# Mutating a nanobody against a VOC domain-containing protein

The target is a VOC domain-containing protein: MKKVTGIGGIFFKCKNPIEIKNWYKTHLGFDTDAYGTNFEWRQADHPEQKGFSQWSPATEQSEIFKDSKRDFIINYRVENLEKLVDQLAKEGVEILDEIAAFEYGKFVHILDMEGNKVELWEANDLEYDKIVEGRTK

The starting nanobody, numbered sequentially rather than by an antibody scheme: QVQLVETGGGLVQAGGSLRLSCATSGFTLRLYAGGWYRQAPGKERELVASITSLGKTNYADSVKGRFTISRDNAKNTISLEMNSLKPDDTAVYYCNIKGSSLFPLENWGQGTQVTVSS

A model of the two together, with the target as the first chain:
């Protein structure tokens, strides 16, 4: 079973997300919206299929940082979240919550050995594409 | 401006029914999970029922078979149908929505009082 297939997002703490998004727009050419930006790419083994990685500045109070001692969260894309969670539980990996399901995929959070909170996302890229169409790239 | 507004609370006799409604605005409801919570005086806020963005429901043991959570994404509402009410159901009921990291929003309504008389 292939577990991780890519990066689905990077979320980092900011005092003022609006100001930092403007900085990246001005100096690095980012096209941002309320959530940050989405980078679109093509999957190596299925090059006609889109994949997405979100870049997201977030306030220090954002719930995504709950249970984390770090200023960032990395989201890893996975193929089969339920199977992976079952295996991780057997391996003694700390799983922070239950799988949350949305139209655009399923999410769960784990801790690594250094206490970094990790988000795992079984993406539904077809539905996600429809939702983010016209959003940043 | 994200808003959640609860309605439908009130005074009802034991065994009666009420339907709570949570009107949402300022965001796309279908992208979010919803829930109803309650808090009685002197107690912690507790989950009553939840509904995922895909419509899967979950219920606290104390309300299973009596309460039904539903959502109407076209009308931007999350509802709680409460049947066979008991005095122990007396509480302020709060509507909540919660998104993923990709659509990060968590918000609460101001609550609606439900009082069940014996």

Every structure and effect described here is a prediction, and none comes from measurement.

## 1. Binder Phe103

The first candidate has lysine in place of Phe103, a CDR3 residue resting against target Tyr35, Tyr104, Tyr128 and Ile131. It is predicted to bind better and becomes the running best.

Lysine gives up Tyr128 but keeps the other three contacts and hydrogen-bonds to the Ile131 backbone. Its hydrocarbon stem probably replaces much of the ring's packing while its amine adds a polar anchor. Elsewhere, binder Arg30 gains packing against target Glu103, and binder Ser53 a hydrogen bond to the target's Ala101 backbone.

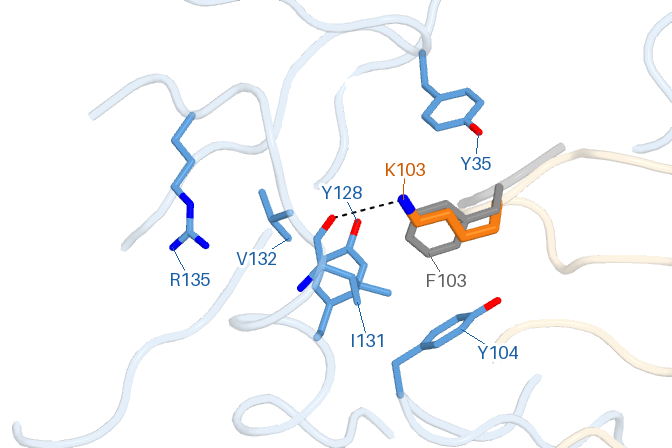
Lysine (orange) in place of Phe103 (gray), with target residues including Tyr35, Tyr104, Tyr128 and Ile131 in blue. Here and below, any dashes link polar atoms that lie close in one sampled model; some don't hold up in repeat predictions, and the text doesn't count them.

## 2. Binder Ser53

Next comes isoleucine in place of Ser53 in CDR2. The serine touches target Phe102 and hydrogen-bonds to the target backbone at Ala101 and Glu103. Predicted affinity is far lower than the running best's.

Isoleucine contacts Phe102 and Glu103 but makes neither hydrogen bond, and binder Leu54 loses its packing on those two residues. The branched side chain may push the loop away.

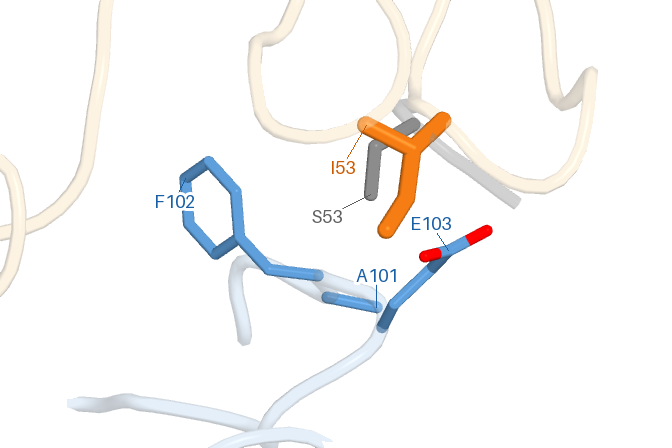
Isoleucine in place of Ser53, beside target Ala101, Phe102 and Glu103.

## 3. Binder Leu31

This candidate carries lysine in place of Leu31, which reaches from CDR1 to target Tyr104 and Ile131. The mutation is predicted to be highly damaging.

No reliable pose emerges, so the new contacts are unknown. A charged amine plausibly suits this hydrophobic patch poorly.

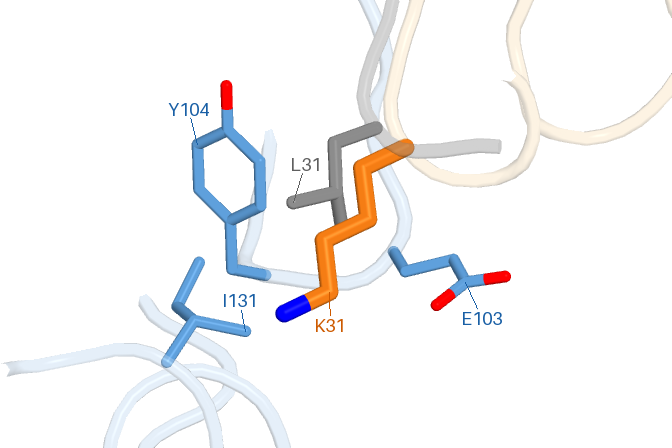
Lysine in place of Leu31, overlaid on the earlier pose near target Glu103, Tyr104 and Ile131.

## 4. Binder Leu102

Here tryptophan goes in place of Leu102, a CDR3 residue surrounded by target Phe11, Gln54, Tyr104, Phe107, Trp121 and Tyr128. Predicted binding is much weaker.

Tryptophan reaches target Gly8 and Asn75 and hydrogen-bonds to target Gln54 and Glu119, but leaves Tyr104. Binder Lys103 also loses its backbone bond to target Ile131. The pocket seems sized for leucine, so the larger ring may gain contacts only by shifting the loop.

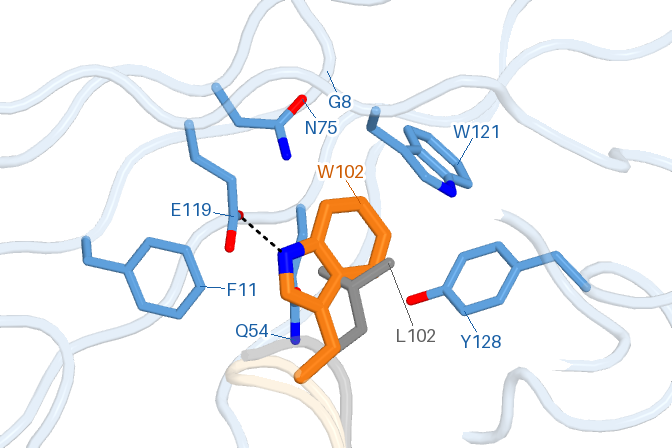
Tryptophan in place of Leu102, among target Phe11, Gln54, Glu119, Trp121 and Tyr128.

## 5. Binder Arg30

The mutation is tryptophan in place of Arg30, the CDR1 residue that lies against target Glu103 and forms a salt bridge with it. This candidate is predicted to bind worse.

The ring touches both Glu103 and target Ile131, but the added packing apparently cannot repay the lost charge pair.

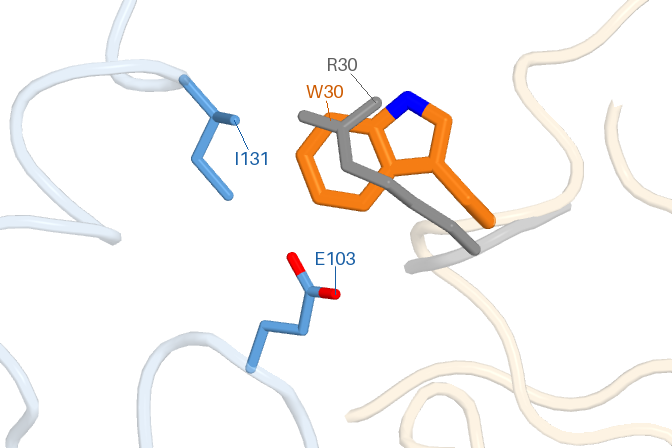
Tryptophan in place of Arg30, with target Glu103 and Ile131.

## 6. Binder Tyr32

Isoleucine stands in place of Tyr32, a CDR1 residue that only grazes target Tyr35 and Phe102. The change is predicted to be strongly deleterious.

The complex cannot be modelled with confidence. Such light contacts do not explain the loss, though tyrosine may help shape the binder's own loops.

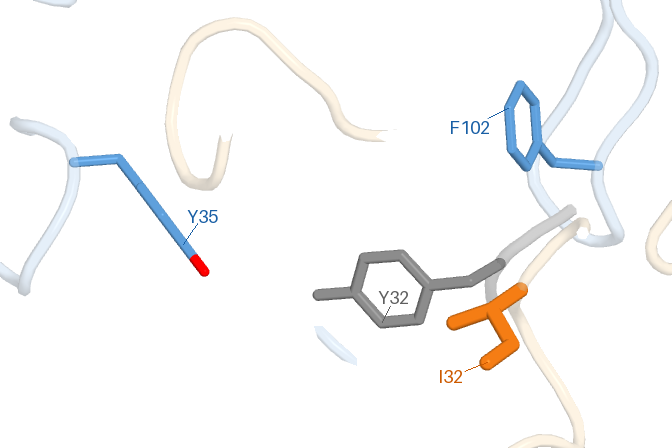
Isoleucine in place of Tyr32, laid onto the earlier pose beside target Tyr35 and Phe102.

## 7. Binder Ser53

This time arginine goes in place of Ser53, which contacts target Phe102 and hydrogen-bonds to the backbone on either side of it. Predicted affinity is much lower.

The binder's placement becomes uncertain. As with isoleucine, there is probably too little room so close to the target backbone.

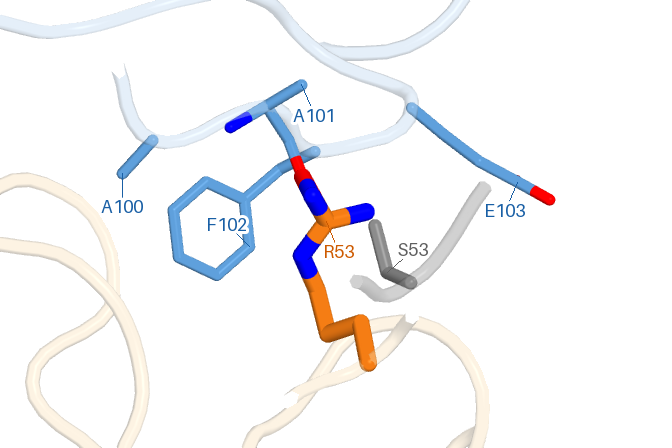
Arginine in place of Ser53, alongside target Ala100 through Glu103.

## 8. Binder Tyr32

With methionine in place of Tyr32, a flexible chain replaces the ring that brushes target Tyr35 and Phe102. Predicted binding is weaker.

Methionine retains only a faint contact with Phe102. Binder Lys98 gains a salt bridge to target Glu63, while binder Leu102 loses target Tyr104. These changes suggest that position 32 influences how CDR3 sits.

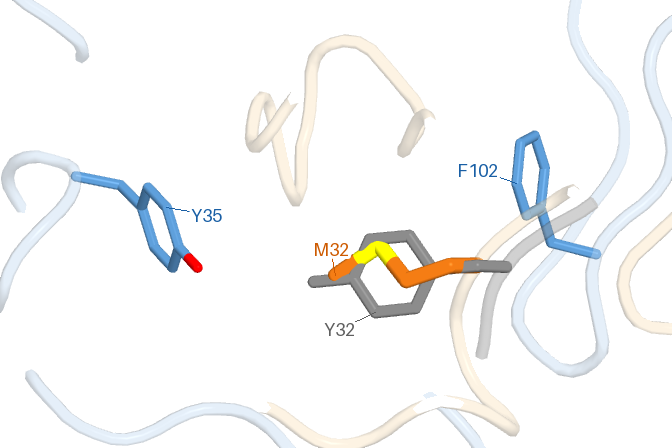
Methionine in place of Tyr32, near target Tyr35 and Phe102.

## 9. Binder Ser101

The candidate has leucine in place of Ser101, a CDR3 residue that touches target Phe11 and hydrogen-bonds to target Glu119. It is predicted to bind far worse.

Leucine meets target Phe11, Ile64, Ile73 and Glu119, but the hydrogen bond is gone. Covering a carboxylate without offering it a polar partner likely costs more than the packing returns.

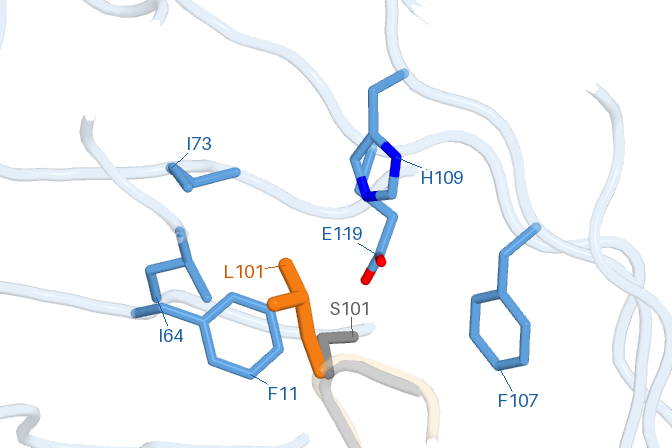
Leucine in place of Ser101, with target Phe11, Ile64, Ile73 and Glu119.

## 10. Binder Ser101

Arginine in place of Ser101 puts a positive charge where serine contacts target Phe11 and bonds to target Glu119. This is predicted to be very damaging.

No dependable pose results. Arginine could in principle pair with glutamate, so together with leucine this suggests that the site needs a side chain both small and polar.

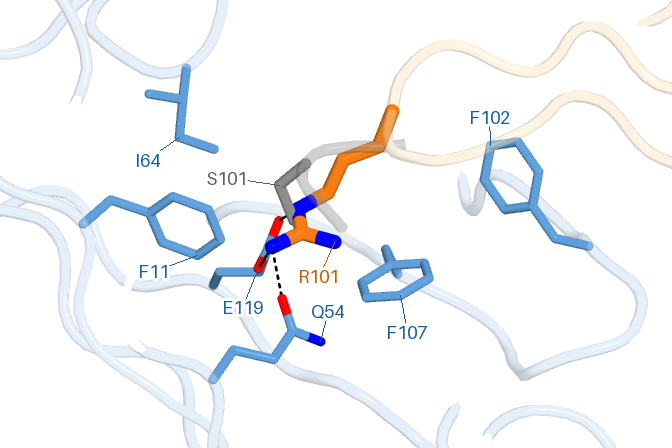
Arginine in place of Ser101, with target residues including Phe11, Phe107 and Glu119.

## 11. Binder Thr52

In CDR2, asparagine goes in place of Thr52, which makes only glancing contact with target Ala101. The mutation is predicted to be beneficial and joins Lys103 in the running best.

Asparagine touches Ala101 just as lightly, so the contacts do not explain the gain. An effect on loop conformation is possible.

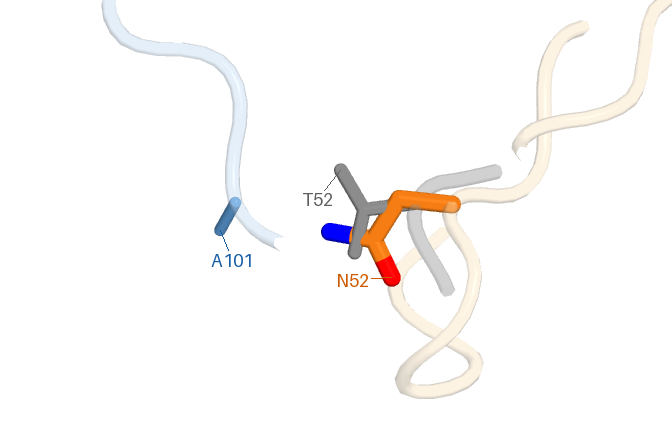
Asparagine in place of Thr52, next to target Ala101.

## 12. Binder Tyr32

Now arginine is put in place of Tyr32, at the fringe of target Tyr35 and Phe102. Predicted affinity is far lower than that of the new running best.

There is no trustworthy pose to inspect. A flexible, charged chain may fail to supply the structural support tyrosine seems to give.

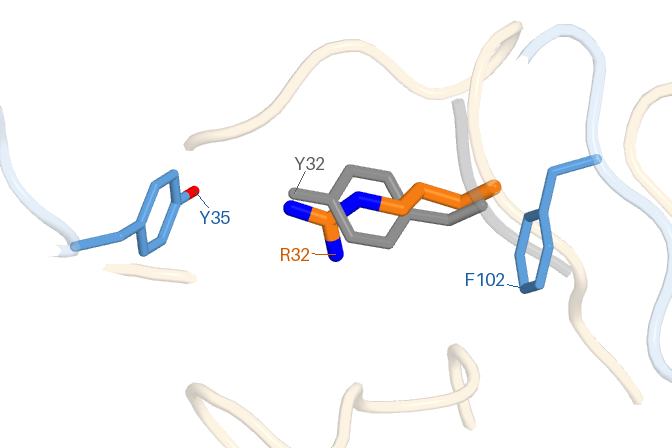
Arginine in place of Tyr32, superimposed on the earlier pose with target Tyr35 and Phe102.

## 13. Binder Arg30

Glycine in place of Arg30 removes the side chain that packs and forms a salt bridge with target Glu103. The mutation is predicted to be deleterious.

Glycine makes no consistent target contact. Since both a bulky and a minimal neutral replacement fall short, the positive charge is probably what matters.

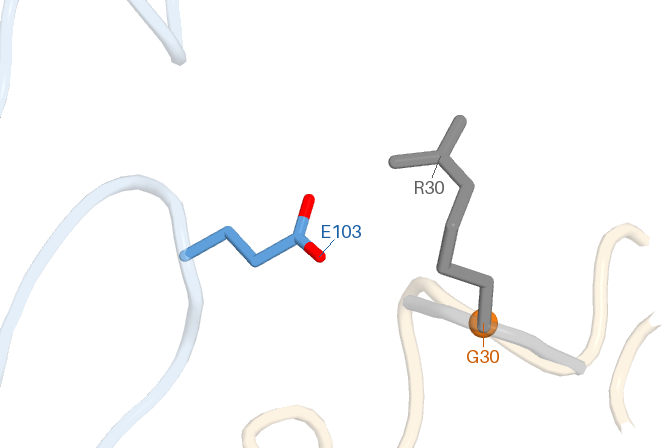
Glycine in place of Arg30, opposite target Glu103.

## 14. Binder Ser100

This candidate has glutamine in place of Ser100 in CDR3. The serine nestles against target Phe102, Tyr104 and Phe107 and hydrogen-bonds to the tyrosine. Predicted binding is far weaker.

Glutamine keeps both phenylalanines but loses Tyr104 entirely. Although polar, it is likely too long to reproduce serine's short-range bond.

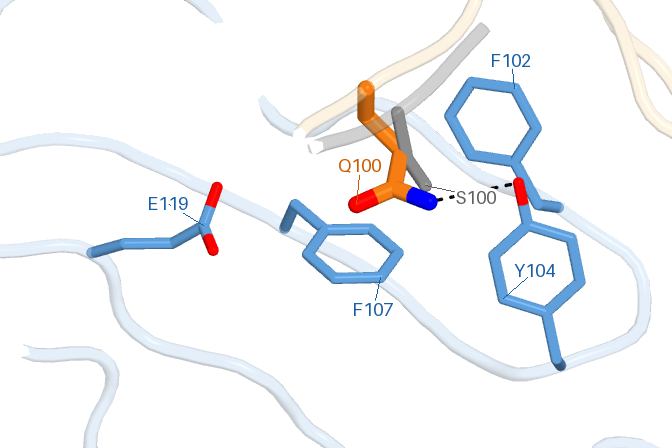
Glutamine in place of Ser100, among target Phe102, Tyr104, Phe107 and Glu119.

## 15. Binder Tyr32

Tryptophan in place of Tyr32 enlarges the aromatic group that skims target Tyr35 and Phe102. The candidate is predicted to bind much worse.

The same two faint contacts remain, leaving the result unexplained. With isoleucine, methionine and arginine also disfavored, tyrosine's particular shape or hydroxyl may matter more than aromatic character alone.

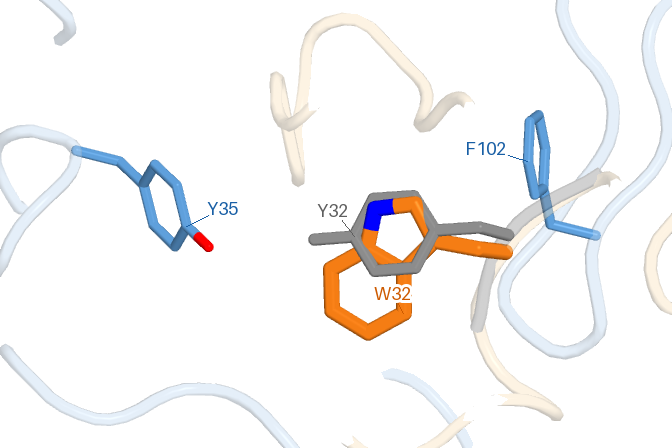
Tryptophan in place of Tyr32, beside target Tyr35 and Phe102.

## 16. Binder Ser53

Here glycine goes in place of Ser53. In the current running best, the serine lies against target Phe102 without its earlier hydrogen bonds. Predicted affinity is higher, and the mutation is carried forward with Asn52 and Lys103.

Glycine forms a backbone-to-backbone hydrogen bond with target Ala101, and binder Leu54 gains packing on that alanine. Removing the side chain probably lets the chains approach more closely, which also fits the results for isoleucine and arginine.

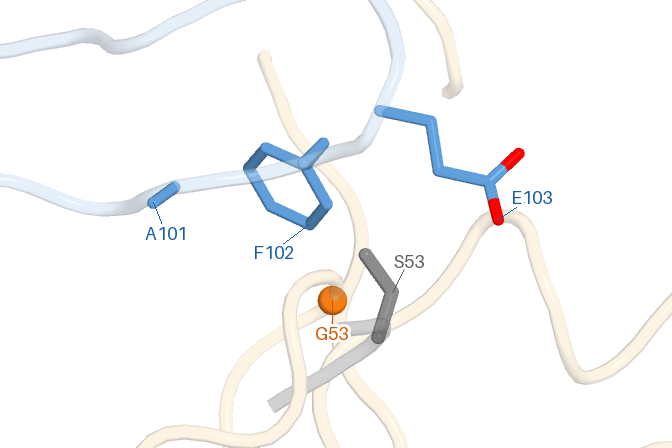
Glycine in place of Ser53, with target Ala101, Phe102 and Glu103.

## 17. Binder Ser100

The mutation is tyrosine in place of Ser100, which contacts target Phe102 and Phe107 and both touches and hydrogen-bonds to target Tyr104. It is predicted to be severely damaging.

Tyrosine keeps the phenylalanines and reaches target Ala100 and His109, but loses Tyr104. CDR1 gains some contacts, while binder Lys98, Leu102 and Lys103 lose interactions with target Glu63, Phe11 and Tyr104, respectively. The bulky ring appears to unseat CDR3.

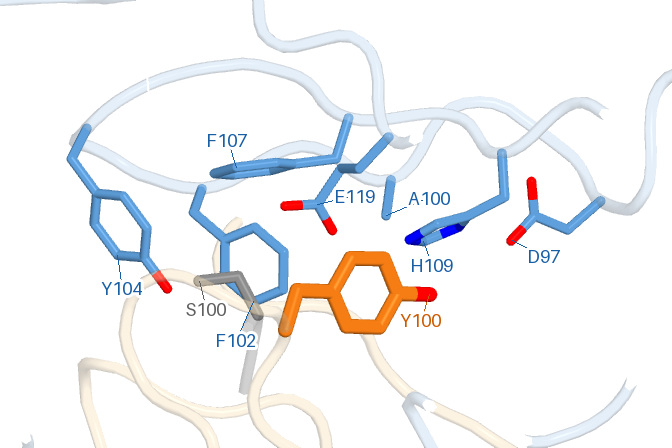
Tyrosine in place of Ser100, near target Ala100, Phe102, Tyr104, Phe107 and His109.

## 18. Binder Asn52

This candidate puts leucine in place of Asn52, which only just reaches target Ala101. Predicted binding is much weaker, so asparagine stays.

Leucine packs against target Ala100 and Ala101, which by itself does not explain the loss. It may interfere with the close approach of neighboring binder Gly53.

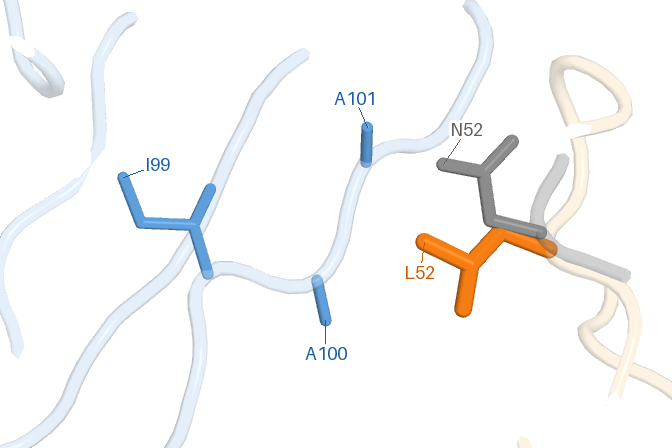
Leucine in place of Asn52, beside target Ile99, Ala100 and Ala101.

## The best design

Candidate 16 is the overall best, with asparagine in place of Thr52, glycine in place of Ser53 and lysine in place of Phe103. It is predicted to bind far better than the starting nanobody, and its interface is modelled with confidence.

Its sequence is: QVQLVETGGGLVQAGGSLRLSCATSGFTLRLYAGGWYRQAPGKERELVASINGLGKTNYADSVKGRFTISRDNAKNTISLEMNSLKPDDTAVYYCNIKGSSLKPLENWGQGTQVTVSS

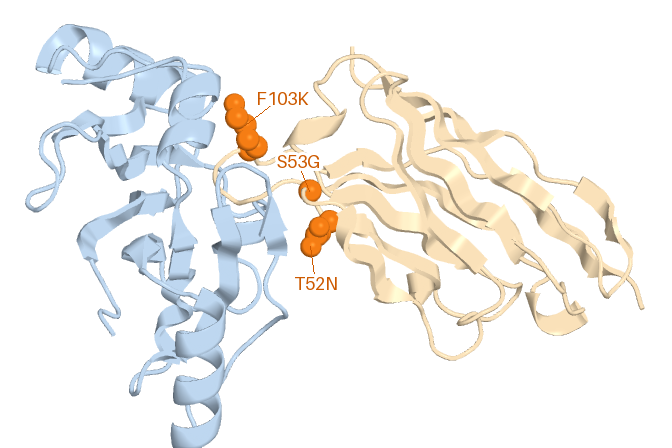
The final complex, with the target pale blue, the binder pale orange and the side chains that differ from the start as orange spheres.

## What this target wants from a binder

The predictions favor a CDR3 that closely fits the target's aromatic surface. Binder Leu102 fills the main pocket, while the small hydroxyl side chains of binder Ser100 and Ser101 bond to target Tyr104 and Glu119, respectively. At binder position 103, lysine is preferred to phenylalanine, probably because it combines packing with a bond to the target backbone.

In CDR1, the predictions favor a positive Arg30 facing target Glu103, a hydrophobic Leu31 against target Tyr104 and Ile131, and keeping Tyr32 despite its sparse contacts. In CDR2, they favor Asn52 and a minimal Gly53, whose backbone pairs with target Ala101.

The main things to avoid are added bulk at binder positions 53, 100, 101 and 102, lysine at 31, leucine at 52, and trading a well-placed polar interaction for more hydrophobic surface. Several candidates touch more of this target yet are predicted to bind worse, so fit appears to count for more than the extent of contact.